Researcher: The target is a diguanylate cyclase, with this sequence: MPRDIDALTQLYTAAYIEEDLADEMSRARRFGRDLGLLLLEPIIPDTLRLDMNYPVLKRLAQTCRHCTRQVDDGVRLANQILLVLPETSAEGIETIAGKIANSFEECTFTHSNTGQTFVGRFHDARVVFPNEIEDAHQLVDMLKAQLNQSKNASKG

The starting design is a 69-residue minibinder: EAFKIGKALIDVIKENGKLQVAFILDENAEVFPVKDTAPADEDPKEAGKKIYKKNKKEFEKAYKKYKKR

Predicted starting complex, target first:
């Protein structure tokens, strides 16, 4: 059966978490291989968020697709993107995140109504799948918590 | 998640205890003239269909204006 695709980003929908992420976790555990996870959230000026969230997220999704391998999966989670990176170590995740950041920073977004501009940036959270976590939703929740900590630290 | 109904691309996400629904006109996702909400426990696609039906005249008006550039 084809997986559900998000029409805005052309990434998988959140159904991936229940249907496919658990399989990737099981495979990584069975074969003793790293599974990298990278959660991204675009940074948008607060006053522009409601007008700019869709074009920015769509562009970040495009950037992610261009910067990742065919075996890597992208998943849209509301206003975030989860990248699932088979056989990818902490150093591999860092390399991919840097590649995405460099490419996304080349994007300048303009809010047409005000003329305000901003450069493409994102918060991220990175983890190599820890074997003790068995539930895919628990793993995603851990990443979301780490992302929120990163967002709060940048405001401090 | 985003899906198509008629000429509209409709996005539905859970946020602030509600489903947040937006209609998106253009391929670059820069023009979205209708936003609304629905109860958080409603099926996202059914919520999108109901809100599309409720706002169809406004969407079609905005679509015609957009196509004229």

How does it sit on the target?

Modeller: All structures and binding changes here are computed predictions, not experimental observations. In the binder's first strand, Ala2 hydrogen-bonds through its backbone to target Asp6 and to the backbone of target Ala7. Binder Ala2 and Leu9 both rest against target Ala7 and Leu8.

Binder Asp11, Ala22, Ile24 and Ala29 gather around Tyr54, on a target helix. Asp11 also hydrogen-bonds to that tyrosine and forms a salt bridge with target Arg76, though it lies near the like-charged Asp6. Binder Ile13 meets target Ala78, Ala29 touches target Pro55, and binder Glu27 makes a backbone hydrogen bond to target Lys58.

Researcher: With that as the parent, what does F23R do?

Modeller: It is predicted to impair binding. Phe23, in the binder's third strand, has no lasting target contact, yet the arginine variant cannot be placed reliably. The aromatic ring may support the binder's own fold.

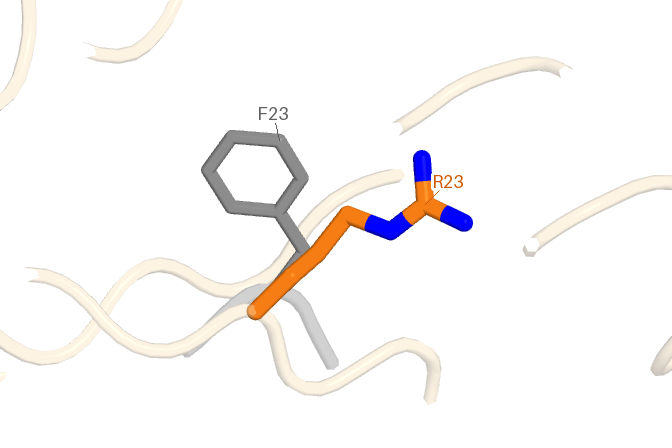
F23R is shown with the old side chain gray and the new one orange; target residues, blue in these close-ups, are too distant to appear. Here and below, any dashes link polar atoms that lie close in one sampled model; the text goes by what most predictions agree on, which may be fewer bonds.

Researcher: And E60K, in the binder's helix?

Modeller: Predicted binding is essentially unchanged. Neither side chain engages the target. Binder Ala29 gains contact with target Lys58, without evident benefit, and the parent stays.

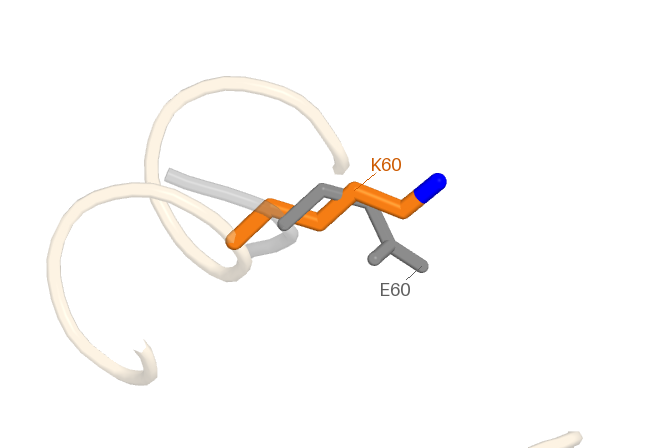
E60K is shown with no target residue near enough to draw.

Researcher: What about E15L, in the second strand?

Modeller: The predicted effect is negative. Glu15 has no stable partner on the target, and with leucine the binding arrangement becomes uncertain. The contacts do not explain why.

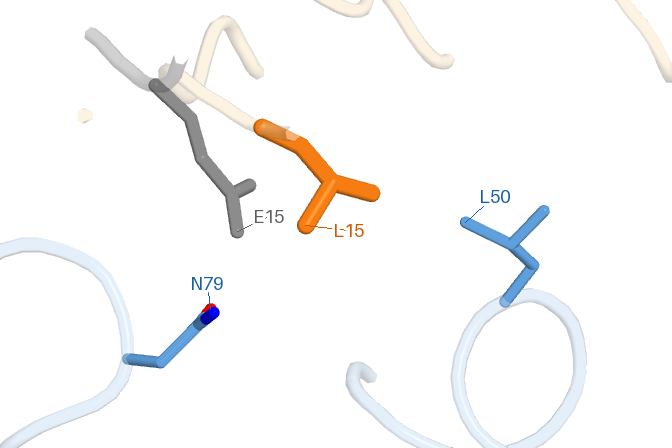
E15L is shown with target Leu50 and Asn79.

Researcher: How does F32Y fare?

Modeller: Expected affinity stays about level. Neither ring at this loop position holds a contact with the target, so the added hydroxyl appears to offer nothing, and it is not kept.

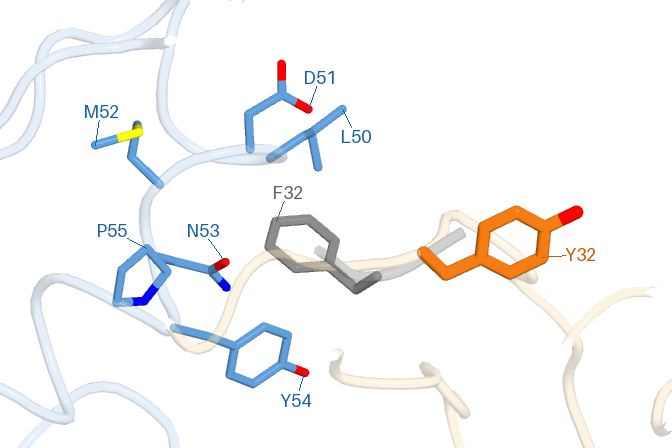
F32Y is shown beside the target stretch from Leu50 to Pro55.

Researcher: What happens with K4N and L9I together?

Modeller: The predicted effect is neutral, so the parent remains. In the first strand, Asn4 grazes target Ala7, where Lys4 had no persistent contact. In the second, Ile9 only brushes target Ala7 and Leu8, which Leu9 met more fully.

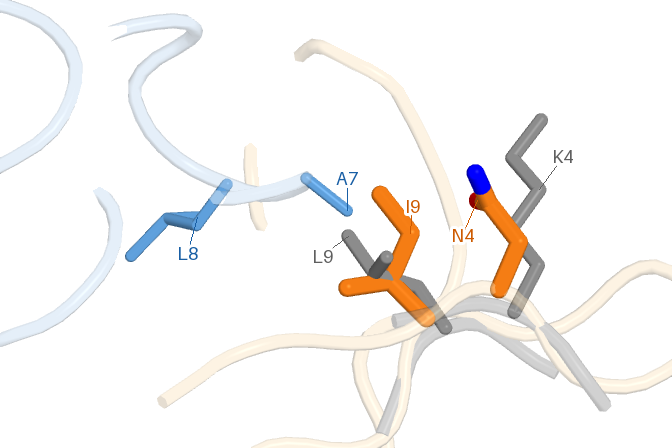
L9I and K4N are shown with target Ala7 and Leu8.

Researcher: And A2T?

Modeller: This substitution is expected to reduce affinity. Ala2 lies against target Ala7 and Leu8 while its backbone bonds to that loop, and with threonine no dependable placement emerges. A larger side chain may keep the backbones from approaching closely.

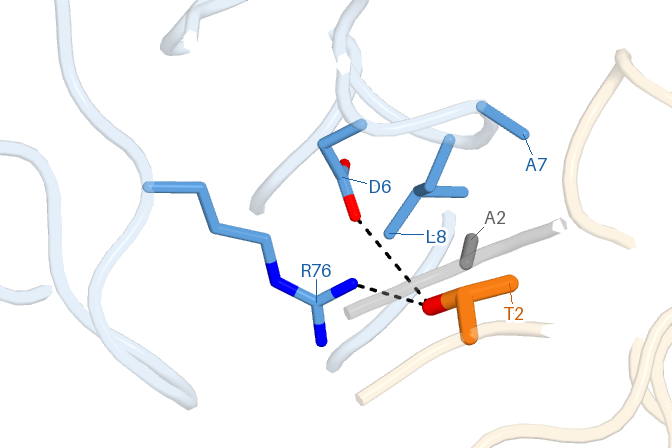
A2T is shown with target Asp6, Ala7, Leu8 and Arg76.

Researcher: What about A2L at the same position?

Modeller: That variant is also predicted to bind worse, and its position on the target is unresolved. Since both polar threonine and nonpolar leucine fall short of alanine, limited room seems a likelier cause than polarity.

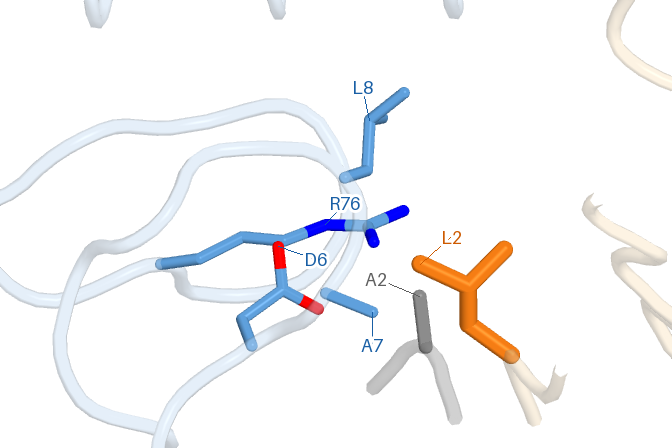
A2L is shown with target Asp6, Ala7, Leu8 and Arg76.

Researcher: What does L9I do alongside V31Q?

Modeller: The pair is predicted to improve binding and becomes the parent. Gln31, in a binder loop, reaches target Tyr54, whereas Val31 had no regular contact. Ile9 again touches target Ala7 and Leu8 more lightly than leucine, and binder Ile13 loses contact with target Ala78. The longer glutamine plausibly helps by covering more of the tyrosine, but neither substitution is tested alone.

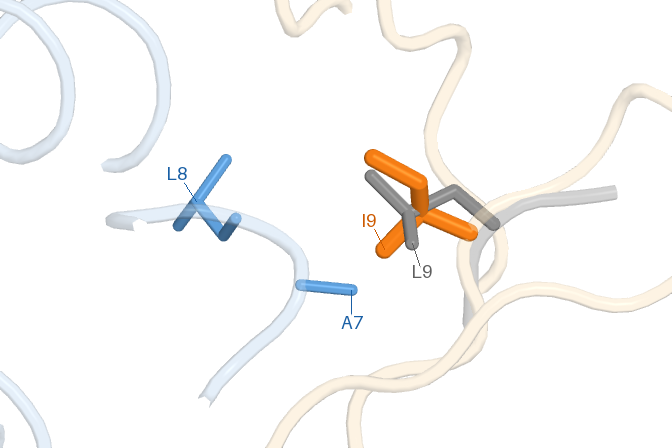
L9I is shown with target Ala7 and Leu8.

Researcher: On that parent, what is the effect of L25A?

Modeller: It is expected to enhance affinity greatly, and it is carried forward. Neither leucine nor alanine at this loop position keeps contact with the target, so direct contacts cannot explain the gain. Perhaps the smaller residue lets the loop settle more favorably.

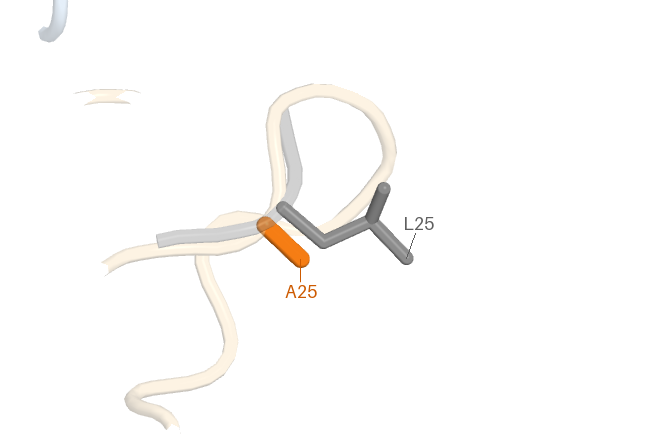
L25A is shown with no target residue within drawing range.

Researcher: And A29G, further along the loop?

Modeller: It is predicted to destabilize the complex. In this parent, Ala29 nestles against target Tyr54, Pro55 and Lys58, while glycine only skims those residues and target Leu8. Losing the methyl group probably costs packing that matters in this background.

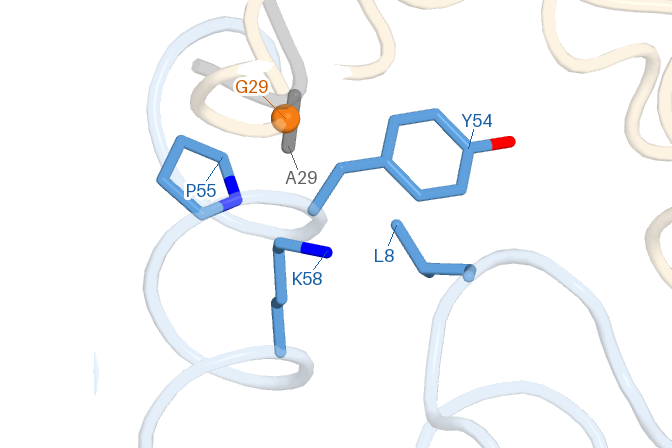
A29G is shown with target Leu8, Tyr54, Pro55 and Lys58.

Researcher: How about N16E combined with F23R?

Modeller: The predicted effect is strongly negative. Neither the loop residue Asn16 nor Phe23 holds onto the target, yet the variant has no trustworthy binding geometry. F23R was unfavorable alone in the starting design, but its share here cannot be separated.

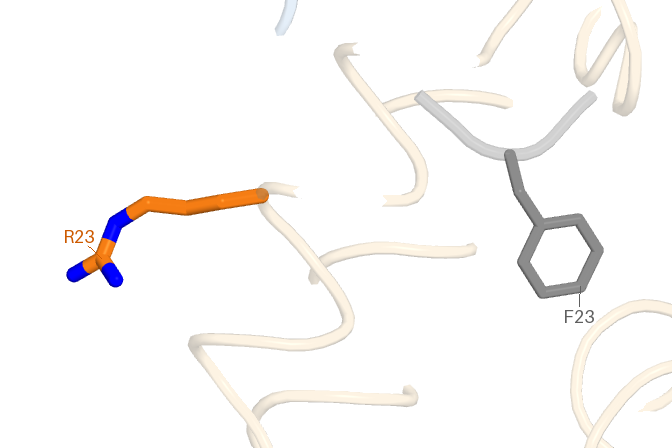
F23R is shown with the variant laid onto the earlier design's pose and no target residue close enough to draw.

Researcher: What does A2P do?

Modeller: It is predicted to impair binding severely. Alanine's close fit against target Asp6, Ala7 and Leu8 gives way to an uncertain placement. Proline is bulkier, restricts the backbone and lacks an amide hydrogen, any of which could disrupt that pairing.

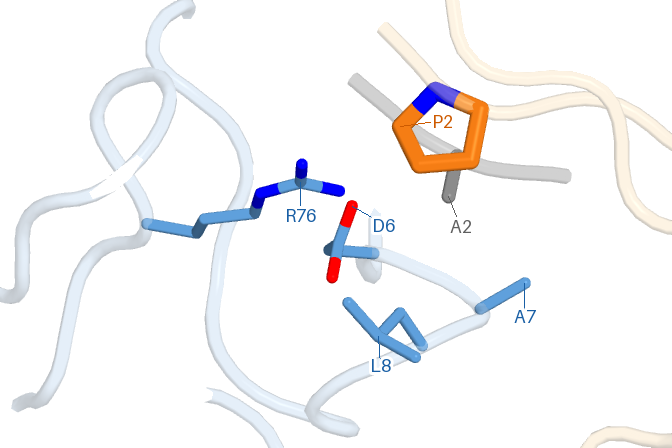
A2P is shown with target Asp6, Ala7, Leu8 and Arg76.

Researcher: And Q20L, in the third strand?

Modeller: This variant is predicted to bind far worse. Gln20 makes no sustained target contact, and the leucine variant finds no convincing seat. The contacts leave the loss unexplained.

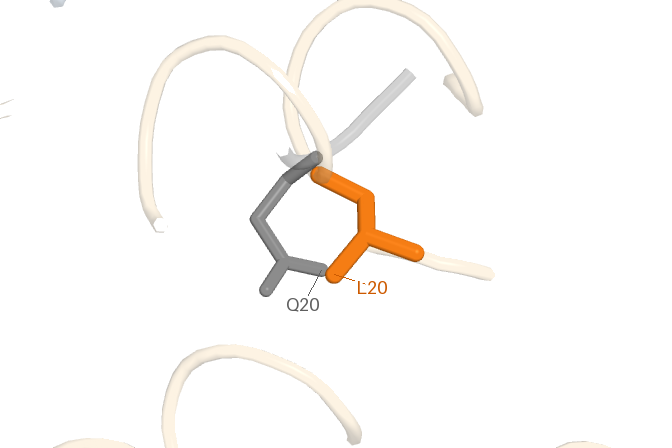
Q20L is shown with no target residue near enough to appear.

Researcher: What about A22V with Y66R?

Modeller: Together they are expected to reduce affinity. Val22 lies against target Tyr54 as Ala22 did, and position 66, in the binder's helix, stays out of the interface. Valine might crowd the ring, or arginine might disturb the fold, but the pair cannot tell us which.

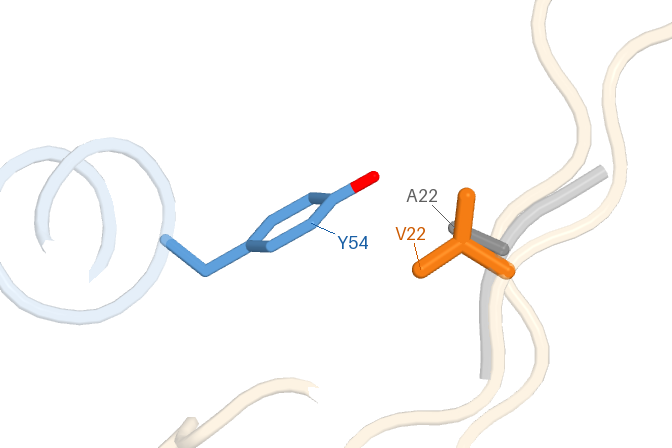
A22V is shown with target Tyr54.

Researcher: How do K4N and A29G fare together?

Modeller: They are predicted to destabilize the complex markedly. In the parent, Lys4 brushes target Ala7 and Ala29 sits against target Tyr54, Pro55 and Lys58, but the variant cannot be positioned with confidence. The loss exceeds that from A29G alone, suggesting that K4N adds a cost in this combination.

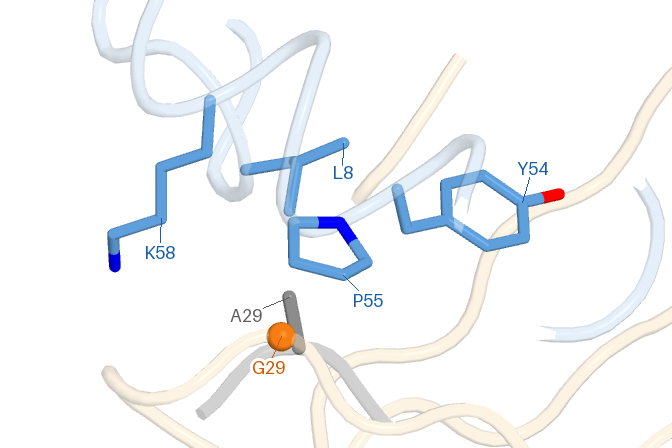
A29G is shown with target Leu8, Tyr54, Pro55 and Lys58.

Researcher: What happens with I13E?

Modeller: It is predicted to stabilize the complex, and this variant becomes the parent. Ile13, in the second strand, is back against target Ala78 in the preceding parent. Glutamate keeps that contact and adds a salt bridge to target Arg76. Its methylene groups probably preserve the packing while its carboxylate complements the arginine.

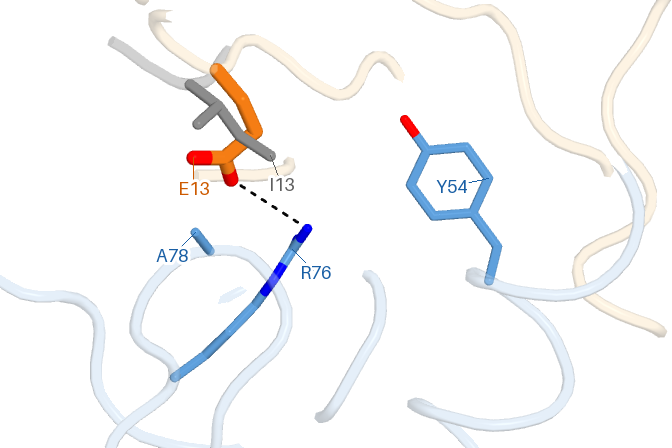
I13E is shown with target Tyr54, Arg76 and Ala78.

Researcher: And A29G on this parent?

Modeller: Here predicted binding hardly changes, and alanine is retained. Glycine again only skims target Leu8, Tyr54, Pro55 and Lys58. Binder Ile9 gains packing against target Leu8, while Glu13 loses it against target Ala78. The methyl group's value seems to depend on the rest of the interface.

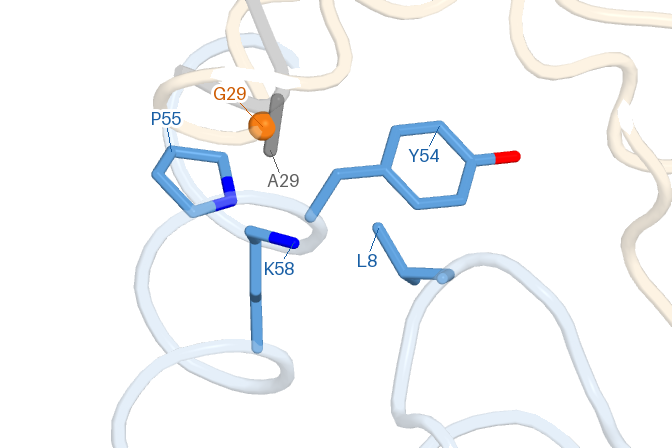
A29G is shown with target Leu8, Tyr54, Pro55 and Lys58.

Researcher: What about N28D with K35V?

Modeller: Expected affinity is much the same, and neither is kept. Loop residue 28 lightly touches target Pro55 as either asparagine or aspartate. Position 35, in the fourth strand, has no consistent target contact before or after.

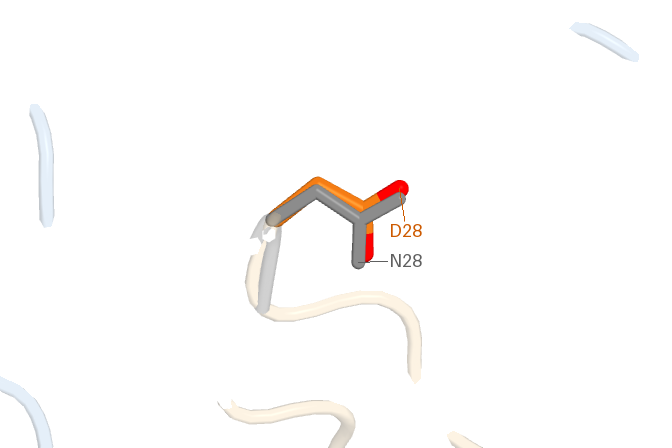
N28D is shown with no target residue close enough to draw.

Researcher: Which design comes out best overall?

Modeller: The one carrying L9I, I13E, L25A and V31Q. It is predicted to bind far better than the start, and its interface is modelled with confidence.

Its sequence is: EAFKIGKAIIDVEKENGKLQVAFIADENAEQFPVKDTAPADEDPKEAGKKIYKKNKKEFEKAYKKYKKR

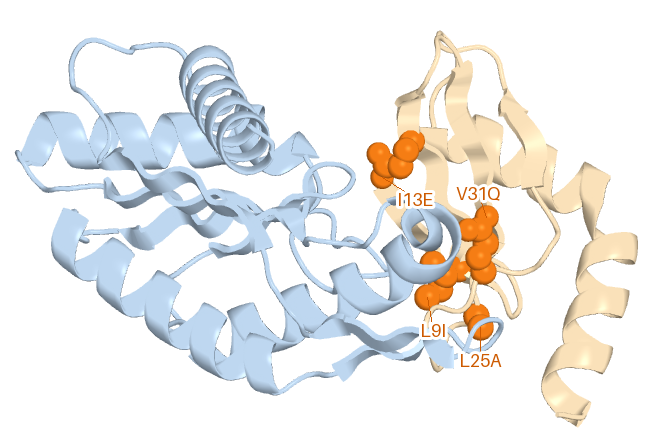
The final complex is shown with the target pale blue, the binder pale orange and the side chains that differ from the start as orange spheres.

Researcher: What does this target want from a binder?

Modeller: At the target's Asp6 to Leu8 loop, the predictions favor a small residue with a backbone free to hydrogen-bond, as binder Ala2 provides, with nonpolar Ile9 alongside. At target Arg76 they favor acidic partners, with Glu13 joining Asp11. Around target Tyr54, the favored design places Asp11, Ala22, Ile24, Ala29 and Gln31, mixing a hydrogen bond with close packing, although Asp11 and Ile24 are never varied. Binder Glu1 also touches target Thr13, and binder Asp26 makes a backbone hydrogen bond to target Lys58.

The predictions disfavor threonine, leucine and proline at binder position 2, and glycine at 29 is neutral at best. They also depend on binder residues outside the direct contacts, favoring alanine over leucine at 25 and keeping Glu15, Gln20 and Phe23 over the replacements tried.